A tyrosine in a loop of the target, the acetolactate synthase small subunit from Vulcanisaeta, was the most distinctive residue of the site, with side chains from the nanobody's CDR1 and CDR3 gathered around it. All structures and effects on binding described here came from a structure prediction model, not from laboratory tests.

Target sequence: MSYSNFSIEFTIINDVNPLDAVVRAMNVLRRGKVTIRHITVDMSDSAIRVSVKASGEEDEVRWICNKLDKLYDIVNVKYMPEEVQPNKVVIRNG

Starting nanobody (VHH) sequence: QVQLQESGGGLVQPGGSLRLSCAASGFTFSDYRMSWVRQAPGEGREWVSVISYNEGLKYYVDSVKGRFTIARDNVKNTLYLLMDSLKSDDTAVYYCAKIEYDESRGAMRYWGQGTQVTVSS

A model of the two together, with the target as the first chain:
């Protein structure tokens, strides 16, 4: 509906070729019609945690999350509106 | 054909324990990573835990770390979830899941019928 800022979070589980799994996830982000502002990929654990800050239409963010959720290596995909300052509200569901 | 049968759910008080089991058949169980997935009323599915074929990788969602233990017995073709210190937020249907990658079809996900876990005083 409207153009907004979103946070996208997901976990990658691939103990064989972890970088290939990260690349597959990044390709989904690249194909999405959003502006990627920040990506964190934490590979310090066997499960890889990815956090993305993106700006765009919610329908495009939902598309990204749906595509990520279909990847073999990815679990627990969610997104939420980014909140600015103390009275933040967290909205979950894809 | 893949068959997954969960058991061991039930009604338990907060702080209690349960052991879930999943009997697997119709595939070579020891070749595949296995998962527990739960779905609470009115919510989406949450991947609770994943275990690799040789137990080299065990993943837990943050809300269950230190309380739940995933295990497998590749001789008996059985997946387990040991749940301790149960909380009301753990109330959900728990599913055993097999995940495989097929080069022509992509990710293939197979589910059991589920077992209900209810944590209520």
């Amino acid at each position: 509906m409207s153009y907004s800022n979103f946070s996208i979070e997901f976990t990658i589980i691939n103990d064989v070729n972890p970088l290939d799994a990260v690349v597959r996830a990044m390709n989904v982000l690249r194909r999405g019609k959003v502006t990627i502002r920040h990506i964190t990929v934490d590979m310090s654990d066997s499960a890889i945690r990815v956090s993305v800050k993106a700006s765009g239409e919610e329908d495009e963010v939902r598309w990204i999350c749906n595509k990520l959720d279909k990847l073999y290596d990815i679990v627990n995909v969610k997104y939420m509106p980014e909140e600015v300052q103390p009275n933040k509200v967290v909205i979950r569901n894809g | 054909q893949v068959q997954l049968q969960e058991s061991g759910g039930g009604l338990v008080q907060p702080g209690g324990s349960l052991r879930l089991s999943c009997a697997a058949s119709g595939f070579t169980f020891s070749d595949y990573r296995m998962s527990w997935v739960r779905q609470a009323p009115g919510e989406g599915r949450e991947w609770v835990s994943v275990i690799s074929y040789n137990e080299g990788l065990k993943y837990y969602v943050d809300s269950v770390k230190g309380r739940f233990t995933i295990a497998r017995d590749n001789v008996k073709n059985t997946l387990y979830l040991l749940m301790d210190s149960l909380k009301s937020d753990d109330t959900a249907v728990y599913y055993c899941a097999k995940i495989e990658y097929d080069e022509s079809r992509g990710a293939m996900r197979y589910w059991g019928q589920g077992t209900q876990v209810t944590v209520s005083s």

Residues were numbered sequentially along each chain, not by an antibody scheme. The tyrosine, target Y72, initially lay against binder R33, I99, Y101 and A107. Nearby, target I13 met V50, L57 and Y59 of CDR2, while the framework reached target V75 and N76 through W47 and target R49 through D62. Each step tested one change against the parent sequence, meaning the best design up to that point.

## Step 1: E100Q

The E100Q variant was predicted to be affinity-neutral. This CDR3 residue only grazed target Y72, as glutamate or as glutamine, so its charge seemed to matter little. A salt bridge appeared between binder R109 and target D69 without any evident benefit, and the change was not kept.

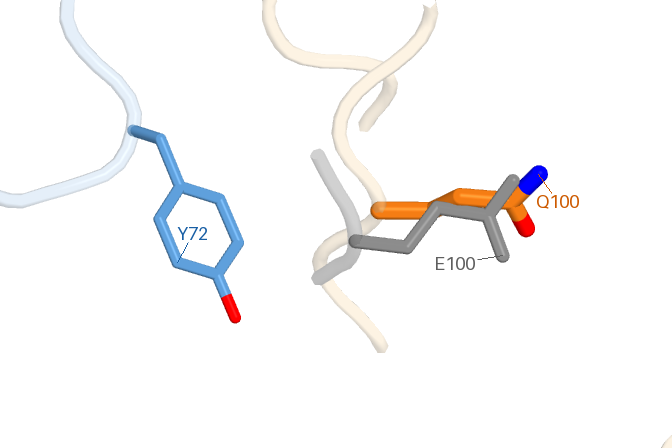
E100Q beside target Y72, with the old side chain in gray, the new one in orange and the target in blue. Dashes in these pictures mark polar contacts in a single prediction; some don't hold up in repeat predictions, and the text doesn't count them.

## Step 2: S52G

For modelled binding to the target, S52G was inconsequential. The CDR2 serine had brushed target D15, and glycine made no lasting contact, which suggested that the hydroxyl contributed little. Binder R109 again gained a salt bridge to target D69. The parent sequence stayed as it was.

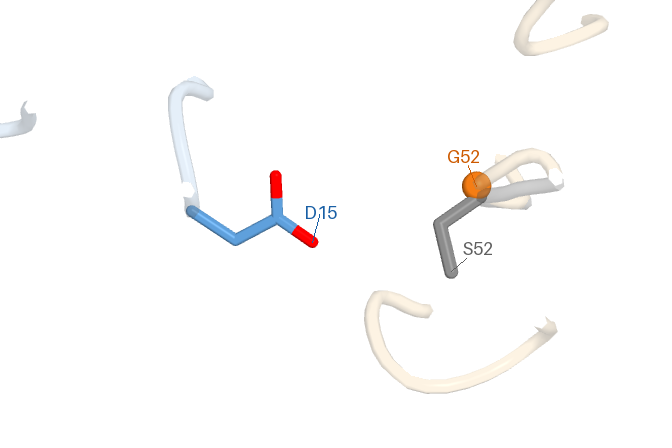
S52G shown with target D15.

## Step 3: M108K

M108K appeared beneficial to predicted binding and entered the parent sequence. The change put a positive charge in place of a hydrophobic CDR3 side chain, but neither residue held a steady contact with the target. The contacts did not explain the gain.

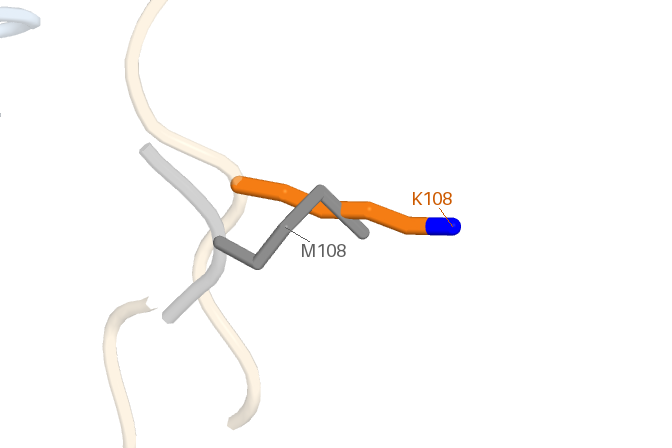
M108K, with no target residue near enough to be drawn.

## Step 4: L57G

As a result of L57G, computed affinity decreased. In CDR2, leucine had rested against target I13 and D15, whereas glycine only skimmed D15. Losing the nonpolar cover over I13, with nothing gained in exchange, was a plausible cause in this background. Leucine was retained.

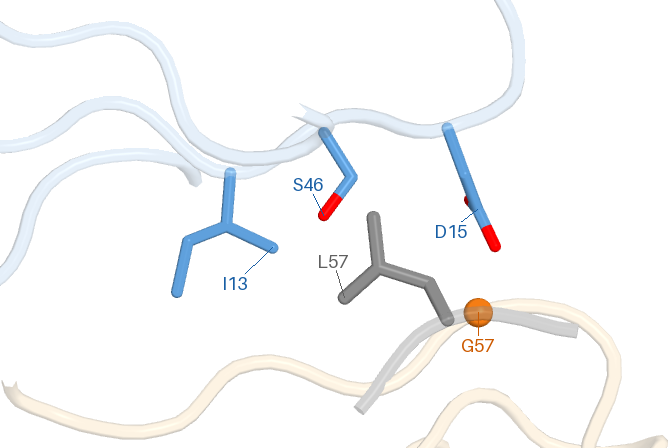
L57G shown with target I13, D15 and S46.

## Step 5: Y101F

Once Y101F was in the sequence, expected affinity was essentially unchanged. Phenylalanine lay against target Y72 just as the CDR3 tyrosine had, so the hydroxyl that distinguishes the two seemed dispensable. The change was not carried forward.

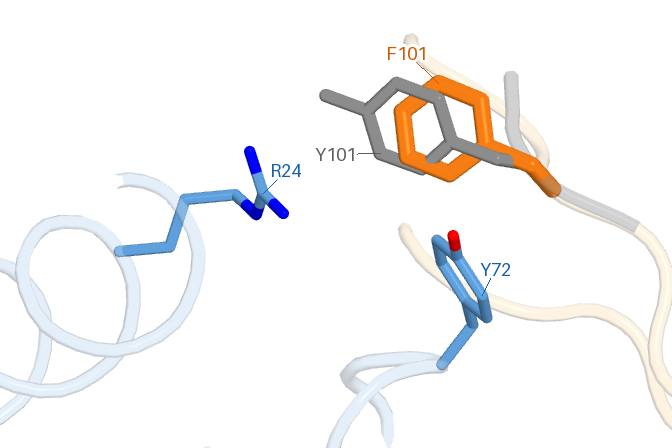
Y101F shown with target R24 and Y72.

## Step 6: S52Y

In this model, S52Y left the binder far worse at binding the target. Serine had made only glancing contact with target D15, and with tyrosine the complex could not be placed reliably. Since glycine had been tolerated, the likeliest reading was that this CDR2 position lacked room for a large ring. Serine stayed.

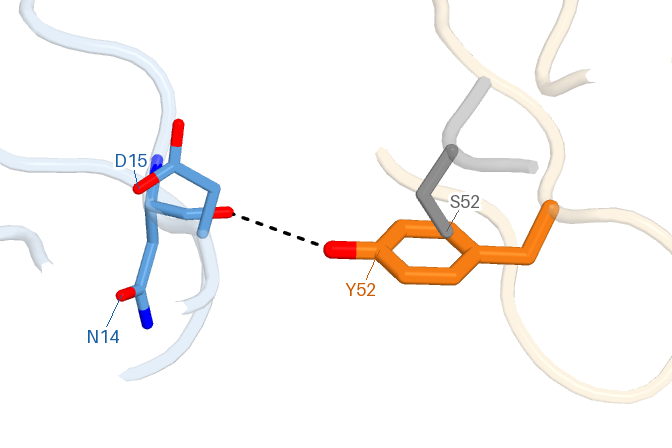
S52Y shown with target N14 and D15.

## Step 7: N54D

For the modelled complex, N54D was an affinity-neutral change. Neither asparagine nor the similarly sized aspartate engaged the target steadily from this part of CDR2, consistent with the added negative charge having little effect. The parent sequence kept N54.

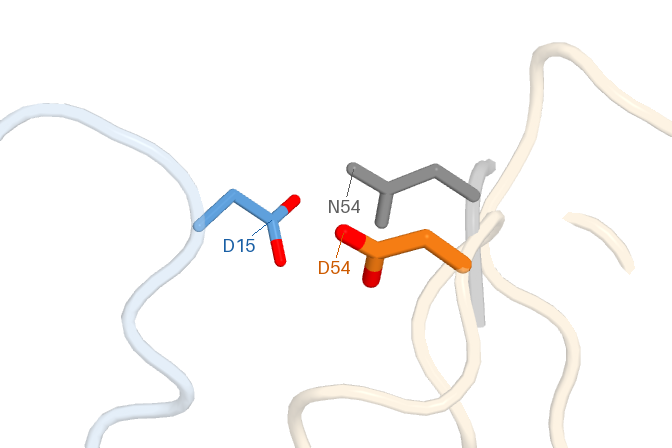
N54D shown with target D15.

## Step 8: Y59L

For predicted binding, Y59L was very harmful and was rejected. The CDR2 tyrosine had stretched across target T11, I13, A47 and V75 and formed a hydrogen bond with target N76. The leucine variant yielded no trustworthy binding arrangement. Leucine is hydrophobic but has neither a flat ring nor a hydroxyl, so nonpolar character alone appeared insufficient for this patch.

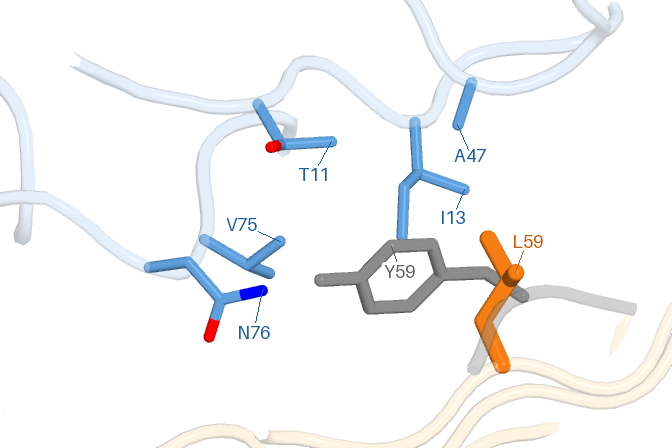
Y59L shown with target T11, I13, A47, V75 and N76.

## Step 9: V50W

V50W appeared detrimental to computed binding. Tryptophan still touched target I13, as the CDR2 valine had, but binder L57 lost its packing against I13, and binder Y59 came away from both I13 and V75 of the target. The bulky indole seemed to keep its own contact by crowding out its neighbours. Valine was retained.

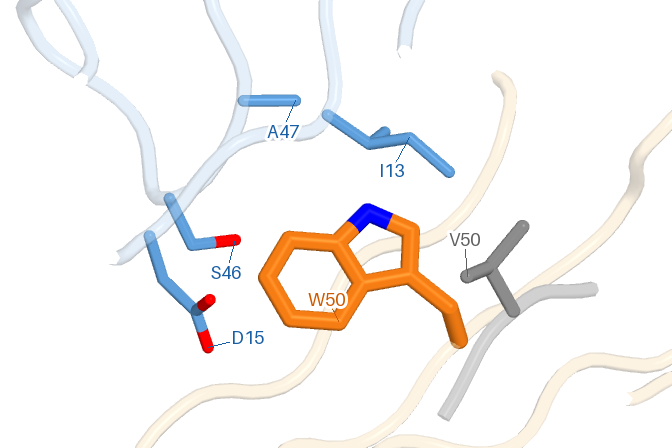
V50W shown with target I13, D15, S46 and A47.

## Step 10: Y59R

As a result of Y59R, predicted affinity fell sharply. Tyrosine had covered the surface around target I13 and V75 and bonded to target N76, while arginine left the docking uncertain. Arginine can donate hydrogen bonds, but a flexible, charged side chain was probably a poor match for this largely nonpolar surface. The change was dropped.

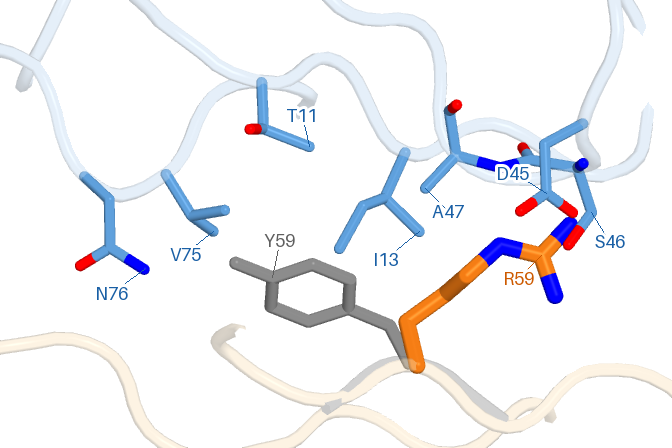
Y59R laid onto the parent's pose, with target T11, I13, A47, V75 and N76 among the residues drawn.

## Step 11: R33F

Once R33F was in the sequence, expected affinity was much lower. From CDR1, arginine had made hydrogen bonds to the backbone of target I13 and to target Y72, and had also leaned on Y72, tying together two loops of the site. The phenylalanine variant had no dependable pose, plausibly because its ring could supply none of that hydrogen bonding. R33 stayed.

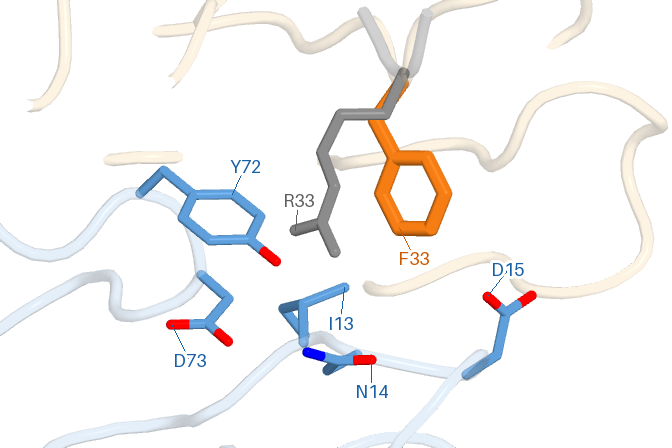
R33F shown with target I13, N14, D15, Y72 and D73.

## Step 12: V50F

In this model, V50F left the binder worse at binding the target and was set aside. Valine had sat against target I13, but the variant's placement was too uncertain for new contacts to be read. Together with V50W, the result suggested that this space suited a compact side chain better than an aromatic one.

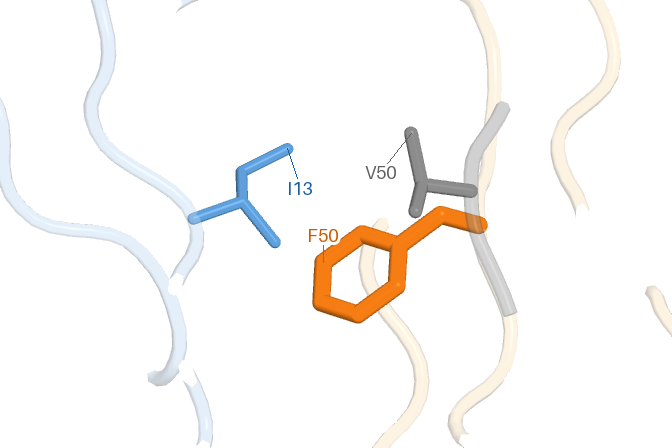
V50F shown with target I13.

## Step 13: Y101S

The Y101S variant was predicted to be affinity-enhancing and became the parent sequence. Serine remained against target Y72, and the contacts shifted elsewhere in CDR3. Binder R105 gained a backbone-to-backbone hydrogen bond with Y72 and packed against target R24, although this brought like charges close. Binder R109 lost a hydrogen bond to the backbone of target L71.

Keeping the ring in Y101F had made no clear difference, so removing it may have let the loop settle more favorably around Y72, outweighing those costs.

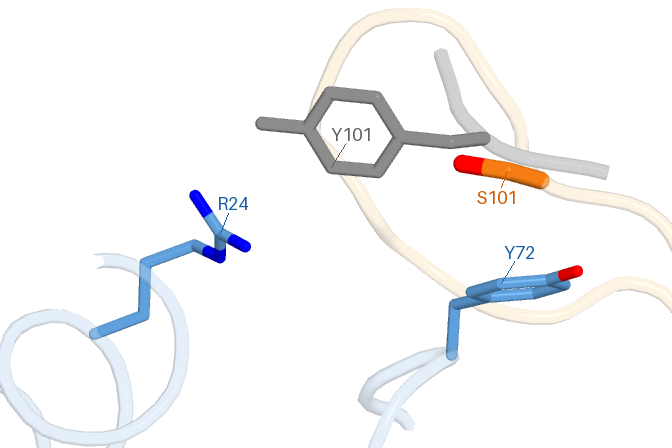
Y101S shown with target R24 and Y72.

## Step 14: Y53S

For computed binding, Y53S was inconsequential. This CDR2 position had no persistent target contact before or after the change, so removing the ring apparently cost the interface nothing. The parent sequence kept its tyrosine.

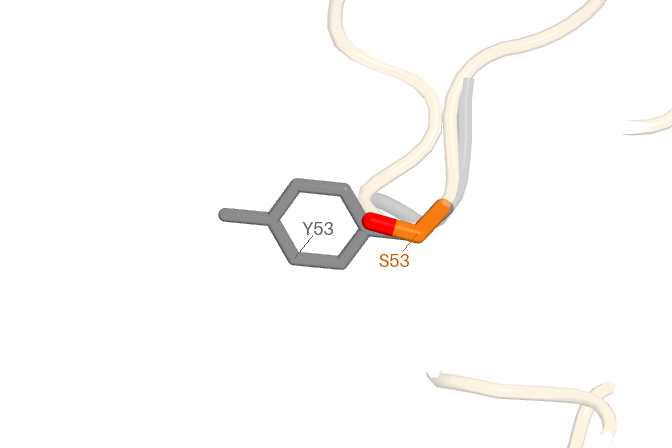
Y53S, with no target residue within drawing range.

## Step 15: Y59K

Y59K appeared severely detrimental to modelled binding and was discarded. In place of tyrosine's packing on target T11, I13, A47 and V75 and its hydrogen bond to N76, the model found no convincing way to seat the variant. Lysine thus fared like leucine and arginine, pointing to a need for the ring, its hydroxyl or both.

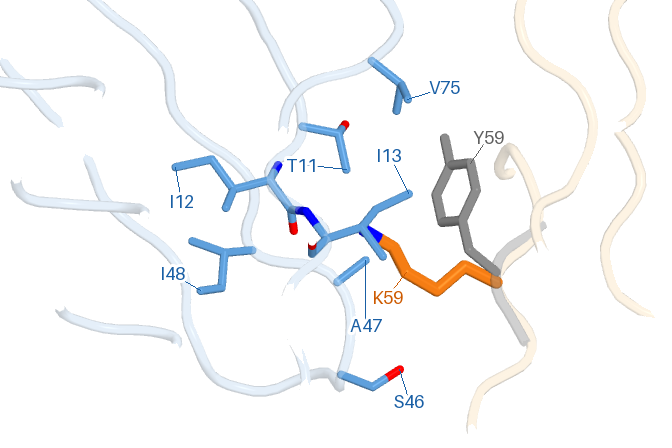
Y59K laid onto the parent's pose, with target T11, I13, A47 and V75 among the residues drawn.

## Step 16: F29V

As a result of F29V, predicted affinity increased, and the change joined M108K and Y101S in the parent sequence. Neither phenylalanine nor valine at this CDR1 position touched the target consistently, leaving the gain unexplained by contacts. This residue usually points into the nanobody's own fold, so an effect on the loop carrying binder R33 was possible but untested.

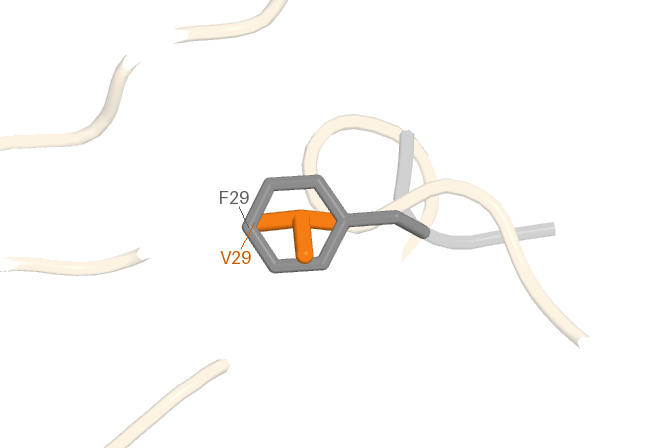
F29V, with no target residue close enough to appear.

## Step 17: L57G

Once L57G was in the updated sequence, computed affinity was about the same, unlike in step 4. Leucine's packing against target I13 and D15 was lost again, but this time the glycine backbone formed a hydrogen bond with D15, which may have compensated. The parent had since acquired F29V+Y101S, and neither change could be singled out as the reason for the difference. Leucine stayed.

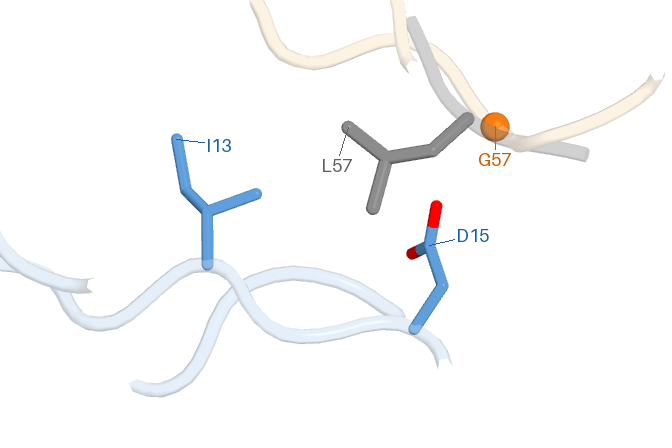
L57G shown with target I13 and D15.

## Step 18: G56H

In this model, G56H left the binder no better or worse at binding the target. The CDR2 glycine had lightly brushed target D15, and histidine found no stable partner. The position seemed peripheral enough to accept a larger residue, but the change was not adopted.

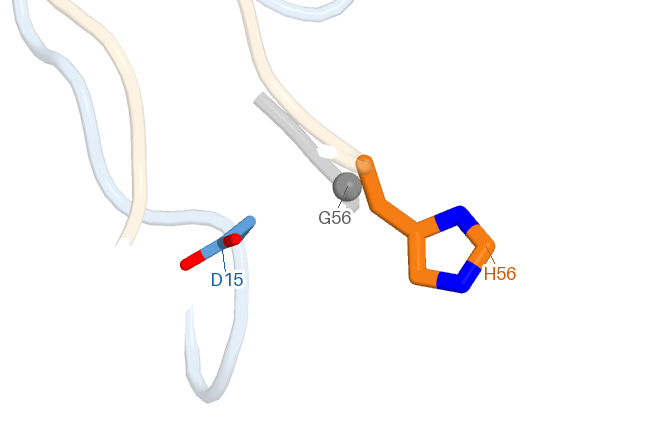
G56H shown with target D15.

## Step 19: G106D

For the predicted complex, G106D was an affinity-neutral change. Glycine and aspartate alike made only marginal contact from CDR3 with target K70, L71 and Y72, and the new carboxylate formed no salt bridge with K70. Binder R105 lost its packing against Y72 at no clear cost. The parent sequence was left unaltered.

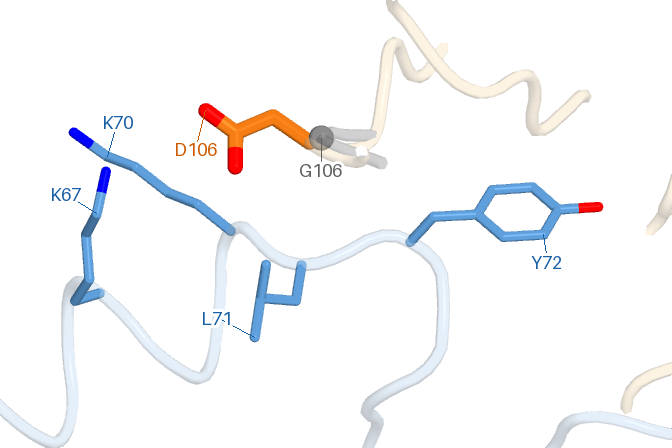
G106D shown with target K67, K70, L71 and Y72.

## The resulting design

The best design overall was the step 16 variant, carrying F29V+Y101S+M108K. It was predicted to bind far better than the start, and its interface was modelled with confidence.

Final sequence: QVQLQESGGGLVQPGGSLRLSCAASGFTVSDYRMSWVRQAPGEGREWVSVISYNEGLKYYVDSVKGRFTIARDNVKNTLYLLMDSLKSDDTAVYYCAKIESDESRGAKRYWGQGTQVTVSS

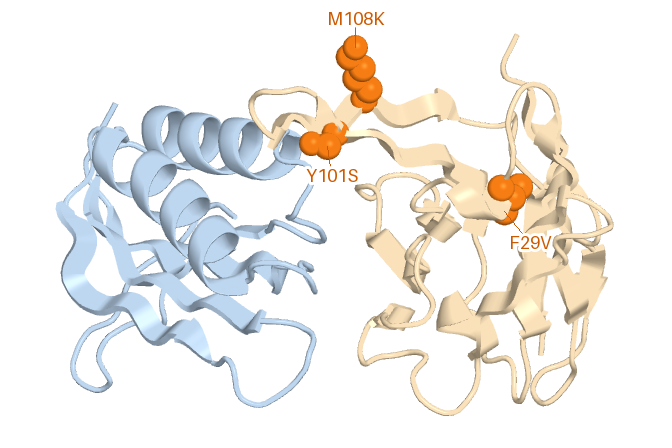
The whole final complex, with the target in pale blue, the binder in pale orange and the side chains of F29V+Y101S+M108K as orange spheres.

## What the target favored

The predictions favored a binder that held both target Y72 and the patch around target I13. Binder R33 linked the two through hydrogen bonds, and binder Y59 laid an aromatic ring over the patch while bonding to target N76. Every replacement tried at either position was heavily penalized. Beside them, the model preferred compact valine at binder position 50 and a small residue at 52. Leucine was the safer choice at 57, although its advantage depended on the background.

In CDR3, the predictions favored serine over an aromatic residue at 101, with binder I99, R105 and A107 also packed around target Y72. Backbone hydrogen bonds joined R105 to Y72 and A107 to target K70. The final model also placed binder W47 on target V75 and N76, with salt bridges from binder R45 and R109 to target D69 and from binder D62 to target R49, though none of these binder residues was varied. Binder V29 and K108 were favored without steady target contacts, while the changes tried at 53, 54, 56, 100 and 106 made little difference.

The changes to avoid, by these predictions, were bulky aromatics at binder positions 50 and 52, loss of the hydrogen-bonding arginine at 33, and aliphatic or positively charged substitutes for the tyrosine at 59.